Student: The target is a DUF218 domain-containing protein from Pseudomonas: MHSDSVTALVTQLFGADVLVPVDALIIMGSPHHIDEIAQAANIIIQITKPRVIIPSGYQGEAEALAHACIKRGAPAERFVLEQQARHTEENVRYSLALVNNLPGKQRVGYVCKNYASLRCRLTFERYRNGHECYGFTVNLFEEALEDFQRNPLFKQKLAGELKKVLNYSARGWIAPIPPNAAYTRADIEQLYGALAASQETLPIALR

The starting nanobody, numbered sequentially along its chain, is: EVQLVESGGGVVQPGGSLRLSCVASRIDVRNYQMAWYRQTPGNQRDWLATIFPLGLIVYADSVKGRFTVSRDNAKNTVYLQMNSLRPEDTALYYCRDKLRGYWGQGTLVTVSS

Predicted starting complex, target first:
């Protein structure tokens, strides 16, 4: 697989949606990088103007995200926390359960790390329940997504995410790739093979 | 079936203080997102403050520095301490369980000389 084709497919698979107005914004929890996530989320909040903002994650992650966003000027009144989710599937399912209490079809934005965006998108598609879902991303690396090949850790994160998508898709834990997508499962398998072959070995504790 | 009952409203002179109580049933207030609102006739309810489960408290700019939220787990109660009251604070005051959207019935505060 050509290096230019690898970069083009990664940017297509892990790219963010255009920022559009939404009714609700879900902020995916993380034990790390709370301030970086909140900074990006505040920009997204200002542009997309959600009526409700749902930080999601257990062990104080949701409240820490809410605090970091509000401290940066996010509208405190709009925050409702999802505090039970321990992983992405629960983040999506529990946060959409809160959205499902709103009348009618909603436009739902979500904020996730760019290297996790493919898995997040397929998880949202599985549970969206007629809502329109829009993926927005945070970049935690110095390199842009298009330049990921310059950073071995960024490449390793993307390879790990592709492996998760292949495994979770096979088990039915996430939605399949849409039939009208510009890429296939085989493209993902080839991309994983290309990234894994070039991957530096890191100790598991550092990954 | 969360039930919220506000109390502690009354008539007070400008510059005075009141403490409102919100007693909750069927939930532990420590584990929920509880908020205070107020409403004047003909207007929508205005958000005043929220207390989050791990103790983060946030206030609307209009009441910051004058109003304080607290909770008493033993009494399953959230409080709104209102100091330096002004005529424009005259309103019906509500507490709310933000997660489930339940409202109390409200308690009236009148600030008048």
């Amino acid at each position: 697989m050509h290096s230019d084709s690898v970069t083009a497919l990664v940017t297509q698979l892990f790219g963010a949606d255009v920022l559009v107005p939404v009714d609700a914004l879900i902020i995916m929890g993380s034990p790390h990088h709370i301030d970086e996530i909140a900074q990006a989320a505040n920009i997204i909040i200002q542009i997309t103007k959600p009526r409700v903002i749902i930080p999601s994650g257990y062990q104080g992650e949701a409240e820490a995200l809410a605090h970091a966003c509000i401290k940066r000027g996010a509208p405190a009144e709009r925050f409702v926390l999802e505090q039970q989710a321990r992983h992405t599937e629960e983040n999506v399912r529990y946060s959409l359960a809160l959205v499902n209490n709103l009348p009618g079809k909603q436009r739902v934005g979500y904020v996730c790390k760019n290297y996790a965006s493919l898995r997040c998108r397929l998880t949202f598609e599985r549970y969206r329940n007629g809502h329109e879902c829009y993926g927005f991303t945070v970049n935690l690396f110095e390199e842009a997504l298009e330049d990921f090949q310059r950073n071995p850790l960024f490449k390793q994160k993307l390879a790990g995410e592709l492996k998760k998508v292949l495994n979770y898709s096979a088990r039915g834990w996430i939605a399949p790739i849409p039939p009208n997508a510009a890429y296939t499962r085989a493209d993902i398998e080839q991309l994983y093979g290309a990234l894994a072959a070039s991957q530096e070995t890191l100790p598991i504790a550092l990954r | 079936e969360v039930q919220l009952v506000e109390s502690g409203g009354g008539v007070v002179q400008p510059g005075g203080s009141l403490r409102l109580s919100c007693v909750a049933s069927r939930i532990d207030v420590r584990n929920y997102q509880m908020a205070w609102y107020r409403q004047t006739p003909g207007n929508q309810r205005d958000w005043l403050a929220t207390i989050f489960p791990l103790g983060l408290i946030v206030y609307a700019d209009s009441v910051k520095g004058r109003f304080t939220v607290s909770r008493d787990n033993a009494k399953n109660t959230v409080y709104l301490q209102m100091n330096s009251l002004r005529p424009e604070d005259t309103a019906l005051y509500y507490c709310r369980d933000k997660l489930r959207g339940y409202w109390g019935q409200g308690t009236l505060v009148t600030v008048s000389s």

Where do they meet?

Tutor: On the target's helical residues E63, A66, H67, I70, A76, E77 and L98, and its loop residues G60, F79, V80, L81 and Q83. The nanobody's CDR2 lies against E63, its framework W47 rests on A76 and E77, and its Q33, in CDR1, hydrogen-bonds to the backbone of L81. All structures and effects here come from a prediction model, and real binding may differ.

Student: What happens with D28->S and K98->M?

Tutor: D28, in CDR1, has no stable partner, while K98, in CDR3, hydrogen-bonds to the target backbone at E77 and F79. Predicted affinity increases, so both are kept. S28 stays free and M98 only grazes the target's E77 and V80. The nanobody's Q33 gives up some packing but bonds to F79's backbone, and its F52 gains I70 and F79. That resettling may help, though neither mutation can be credited alone.

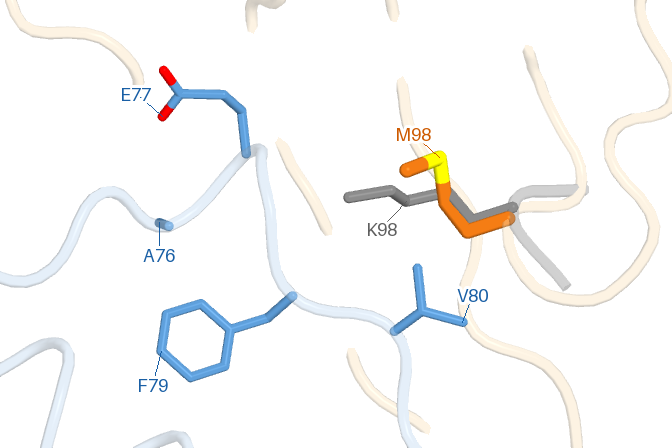
K98->M near target A76, E77, F79 and V80, with the old side chain gray, the new one orange and target residues blue. Throughout, dashed lines are the polar contacts of just the one model drawn; the discussion ignores those that don't recur across predictions.

Student: And L54->I with G55->N, in CDR2?

Tutor: Both original residues bond to the target's E63 through their backbones, and L54 also leans on it. Predicted affinity decreases sharply, with no reliable placement of the nanobody. The turn may need glycine's flexibility, leucine's shape, or both.

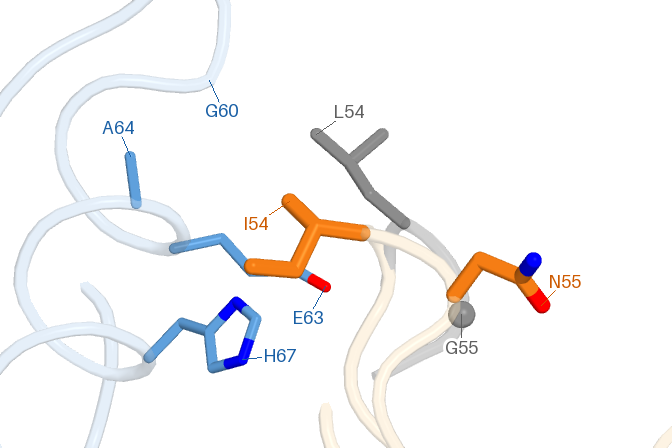
L54->I and G55->N overlaid on the earlier pose, near target G60, E63, A64 and H67.

Student: What about F52->L?

Tutor: F52, in CDR2, sits against the target's E63, I70, F79 and L81. The mutation is predicted to be severely damaging, and no dependable complex emerges. Leucine is probably too small to replace the ring.

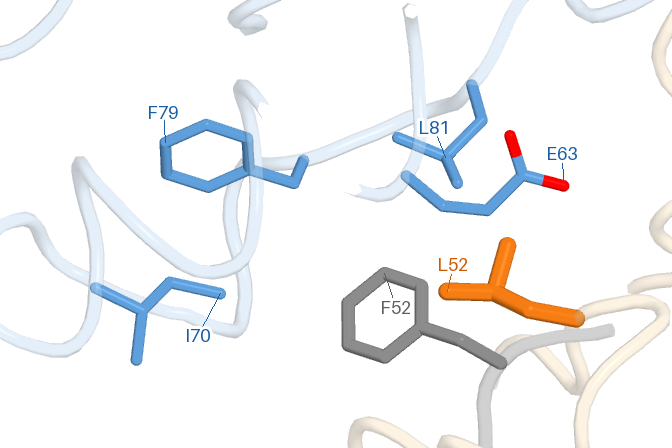
F52->L with target E63, I70, F79 and L81.

Student: Suppose it stays aromatic, with F52->Y?

Tutor: That adds a hydroxyl to the ring touching those same residues. Predicted affinity decreases steeply. Y52 bonds to the target's F79 backbone but leaves I70, the pose shifts, and the nanobody's Q33 and G55 lose their bonds to F79 and E63. Accommodating the hydroxyl seems to displace the neighbors.

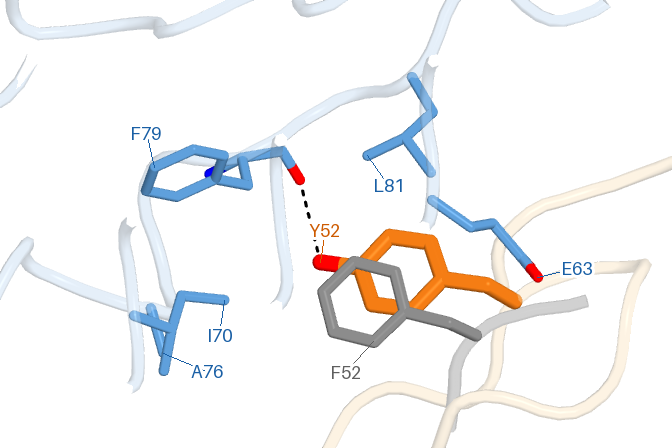
F52->Y with target E63, I70, A76, F79 and L81.

Student: How does L54->G fare?

Tutor: L54 meets the target's E63 with both backbone and side chain. Removing that side chain is predicted to be highly damaging, leaving the binding mode uncertain. Glycine could still make the backbone bond, so leucine presumably supplies packing or steadies the loop.

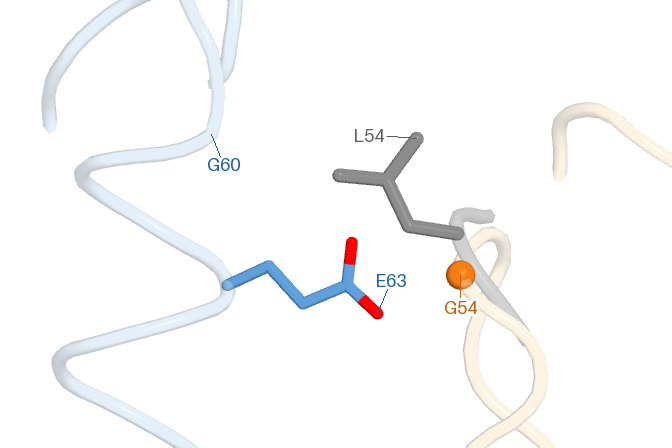
L54->G with target G60 and E63.

Student: And L56->F, further along CDR2?

Tutor: L56 touches the target's E63 and H67, with a backbone bond to E63. This mutant is predicted to be advantageous and becomes the best design so far. F56 keeps the bond and spans H67 and I70, while the nanobody's N31 gains a backbone bond to Q83. Its V58 leaves I70 and its F52 leaves F79, but the broader ring likely covers the helix better.

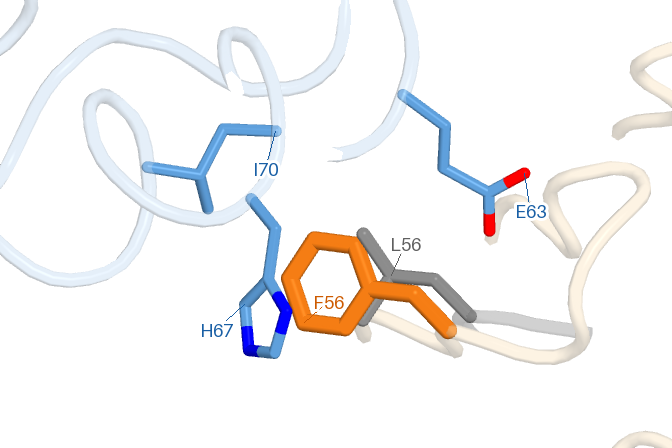
L56->F with target E63, H67 and I70.

Student: What does P53->T do?

Tutor: P53, in CDR2, only brushes the target's E63, L81 and Q83. Predicted affinity decreases, so proline stays. T53 hydrogen-bonds to E63 and Q83, yet the nanobody's N31 loses its bond to Q83. Proline's rigidity may be worth more than the added bonds.

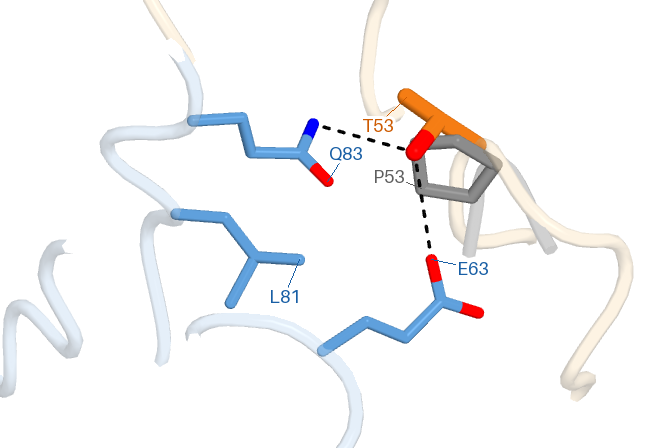
P53->T with target E63, L81 and Q83.

Student: What about L99->Q, in CDR3?

Tutor: L99 rests on the target's L98. Here predicted affinity increases, and glutamine is carried forward. Q99 merely skims the target's V80, L81, Q83 and L98, so the contacts do not explain the gain.

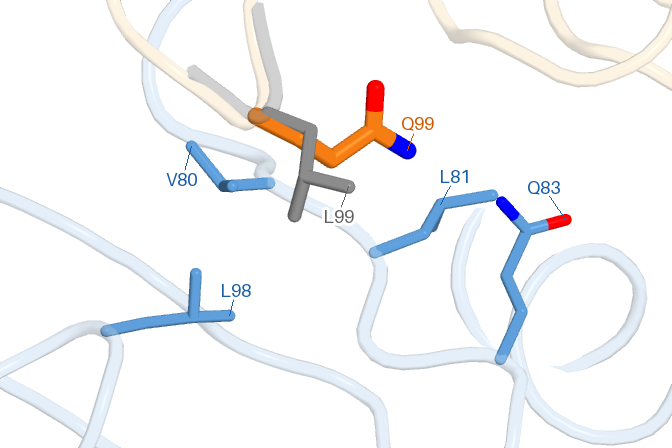
L99->Q with target V80, L81, Q83 and L98.

Student: How about F52->E?

Tutor: F52 now touches the target's E63, I70 and L81. Glutamate is predicted to be very damaging, and the model cannot place the nanobody with confidence. It would put a negative charge beside E63 in a largely nonpolar spot, which probably compounds the loss of the ring.

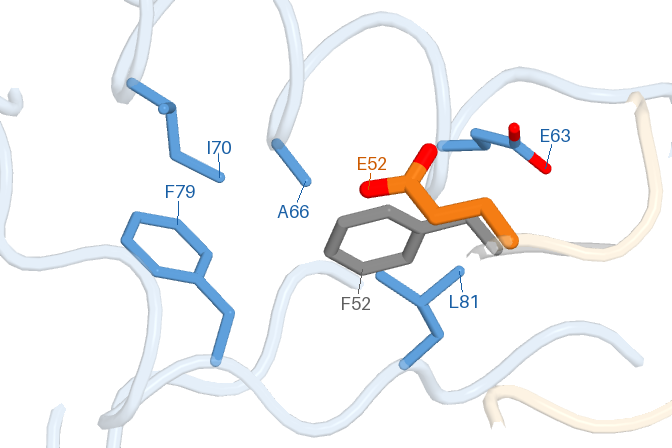
F52->E overlaid on the earlier pose, near target E63, A66, I70, F79 and L81.

Student: And N31->D together with V58->A?

Tutor: N31, in CDR1, is just in reach of the target's Q83 in this model, and V58, in CDR2, lies on A76. The pair is predicted to be advantageous, and both join the best design so far. D31 makes a backbone bond to Q83, while A58 hardly reaches A76. A firmer hold on Q83 may help, but the two effects cannot be separated.

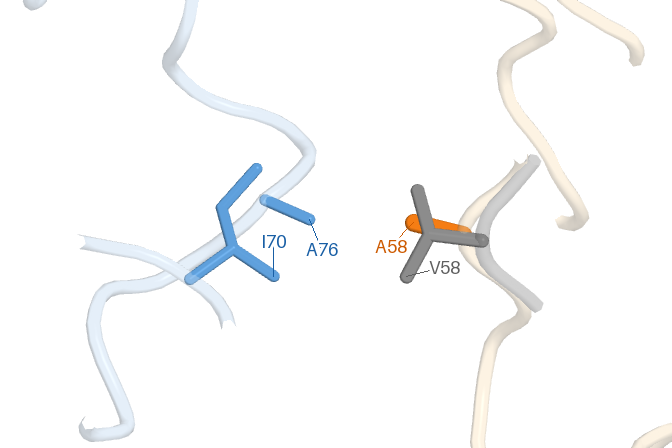
V58->A with target I70 and A76.

Student: What follows from P53->R with L54->V?

Tutor: P53 currently rests on the target's L81, and L54 packs and bonds with E63. A large decrease in affinity is predicted. R53 forms a salt bridge with E63, but the backbone bonds to E63 from nanobody positions 54, 55 and 56 vanish, as does D31's bond to Q83. Either mutation might distort the loop, and the charge pair apparently cannot compensate.

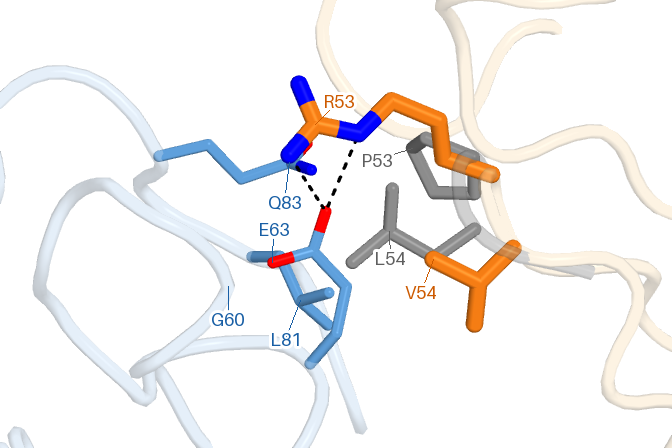
P53->R and L54->V with target G60, E63, L81 and Q83.

Student: And Q99->W?

Tutor: Q99 has only glancing contact with the target's V80, L81, Q83 and L98. Tryptophan is predicted to be tolerated, with no clear change, so glutamine remains. W99 lies against the target's V80, L81, E82, Y94 and L98. There is room for bulk here, but extra packing seems to earn nothing.

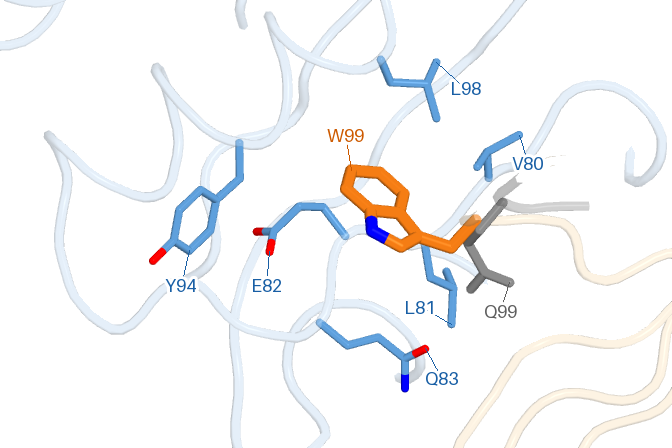
Q99->W with target V80, L81, E82, Q83, Y94 and L98.

Student: What about a larger ring with F52->W?

Tutor: F52 sits among the target's E63, I70 and L81. Predicted affinity decreases greatly. W52 touches the same residues, so the contacts give no explanation, though its bulk may strain the fit.

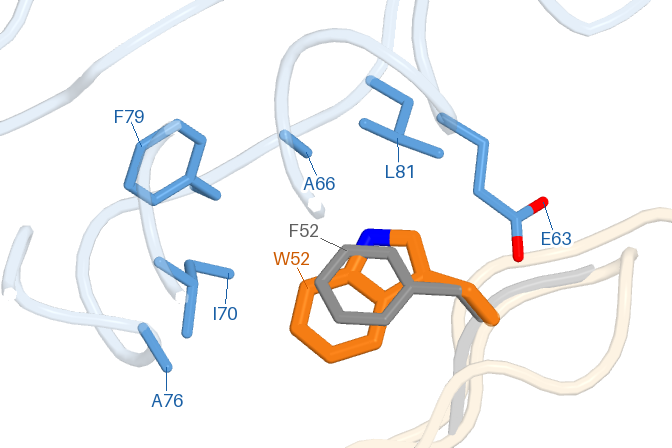
F52->W with target E63, A66, I70, A76, F79 and L81.

Student: And F52->I?

Tutor: This puts a branched chain where the ring meets the target's E63, I70 and L81. It is predicted to be severely damaging, with no trustworthy pose. Being hydrophobic is apparently not enough.

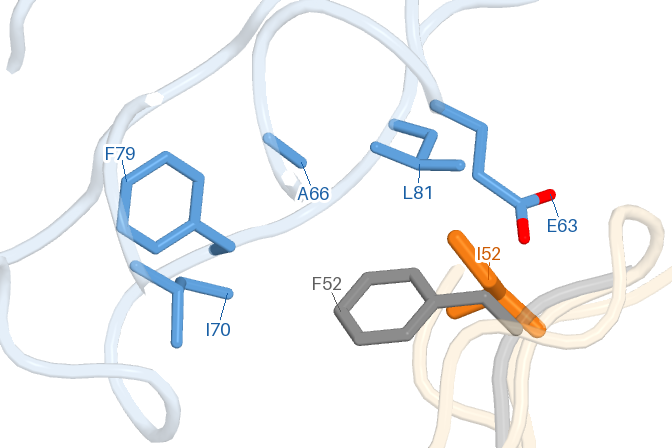
F52->I overlaid on the earlier pose, near target E63, A66, I70, F79 and L81.

Student: How does F52->L do now that its surroundings have changed?

Tutor: The ring it replaces still contacts the target's E63, I70 and L81. Again, predicted affinity decreases sharply. This time the nanobody docks, but L52 reaches only E63 and L81, suggesting that it cannot span the gap to I70.

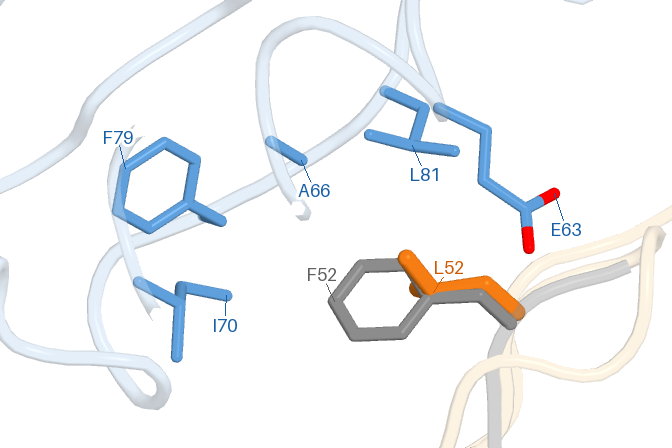
F52->L with target E63, A66, I70, F79 and L81.

Student: What of F56->S with M98->I?

Tutor: F56 covers the target's H67 and I70 and bonds to E63 by its backbone, while M98 grazes E77, F79 and V80. The mutant is predicted to be damaging. S56 adds a hydrogen bond to E63 and I98 settles on V80, but the packing of position 56 on H67 and I70 is gone, as is the nanobody's D31 bond to Q83. Losing the ring is a plausible cause, though I98 may share the blame.

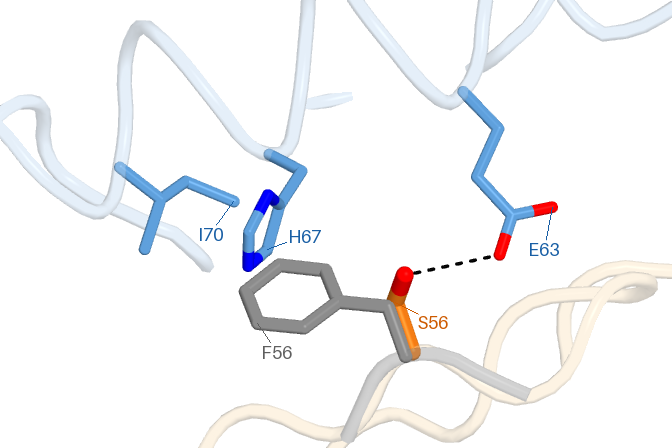
F56->S with target E63, H67 and I70.

Student: And F52->R with F56->K?

Tutor: Between them, these rings cover the target's E63, H67, I70 and L81. Predicted affinity decreases drastically, and no convincing complex forms. Positive charges might seem to suit E63, but they probably cannot replace the nonpolar packing.

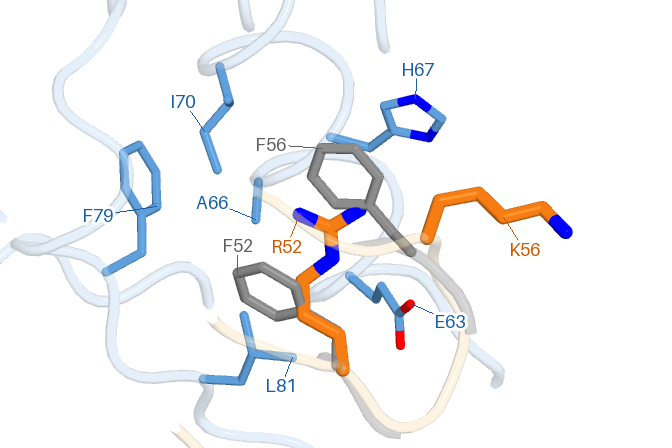
F52->R and F56->K overlaid on the earlier pose, near target E63, A66, H67, I70, F79 and L81.

Student: Which design comes out best overall?

Tutor: The one carrying D28->S, N31->D, L56->F, V58->A, K98->M and L99->Q. Its interface is confidently modelled, and its predicted affinity is far above the starting nanobody's. Its sequence is: EVQLVESGGGVVQPGGSLRLSCVASRISVRDYQMAWYRQTPGNQRDWLATIFPLGFIAYADSVKGRFTVSRDNAKNTVYLQMNSLRPEDTALYYCRDMQRGYWGQGTLVTVSS

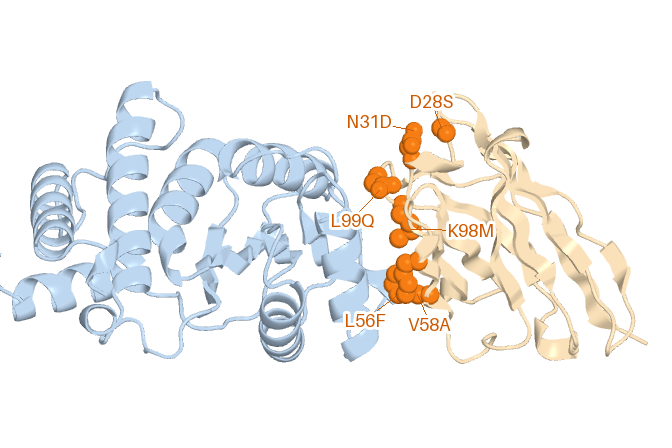
The whole final complex, with the target pale blue, the nanobody pale orange and side chains that differ from the start as orange spheres.

Student: So what does this target want from a binder?

Tutor: The predictions favor a CDR2 that holds the target's E63 through the backbones of L54, G55 and F56, with proline at 53. They favor phenylalanine at 52, against the target's E63, I70 and L81, and at 56, over H67 and I70. Around this core, the nanobody's Q33 bonds to the backbones of F79 and L81, its D31 bonds to Q83 through its own backbone, and its W47 rests on A76 and E77. Position 99 accepts either glutamine or tryptophan.

They disfavor every replacement tried at 52, whether smaller, larger, polar or charged, and stripping the side chain from 54. They also argue against trading the loop's shape or rings for side-chain bonds to E63, since each mutant that gains one has lower predicted affinity.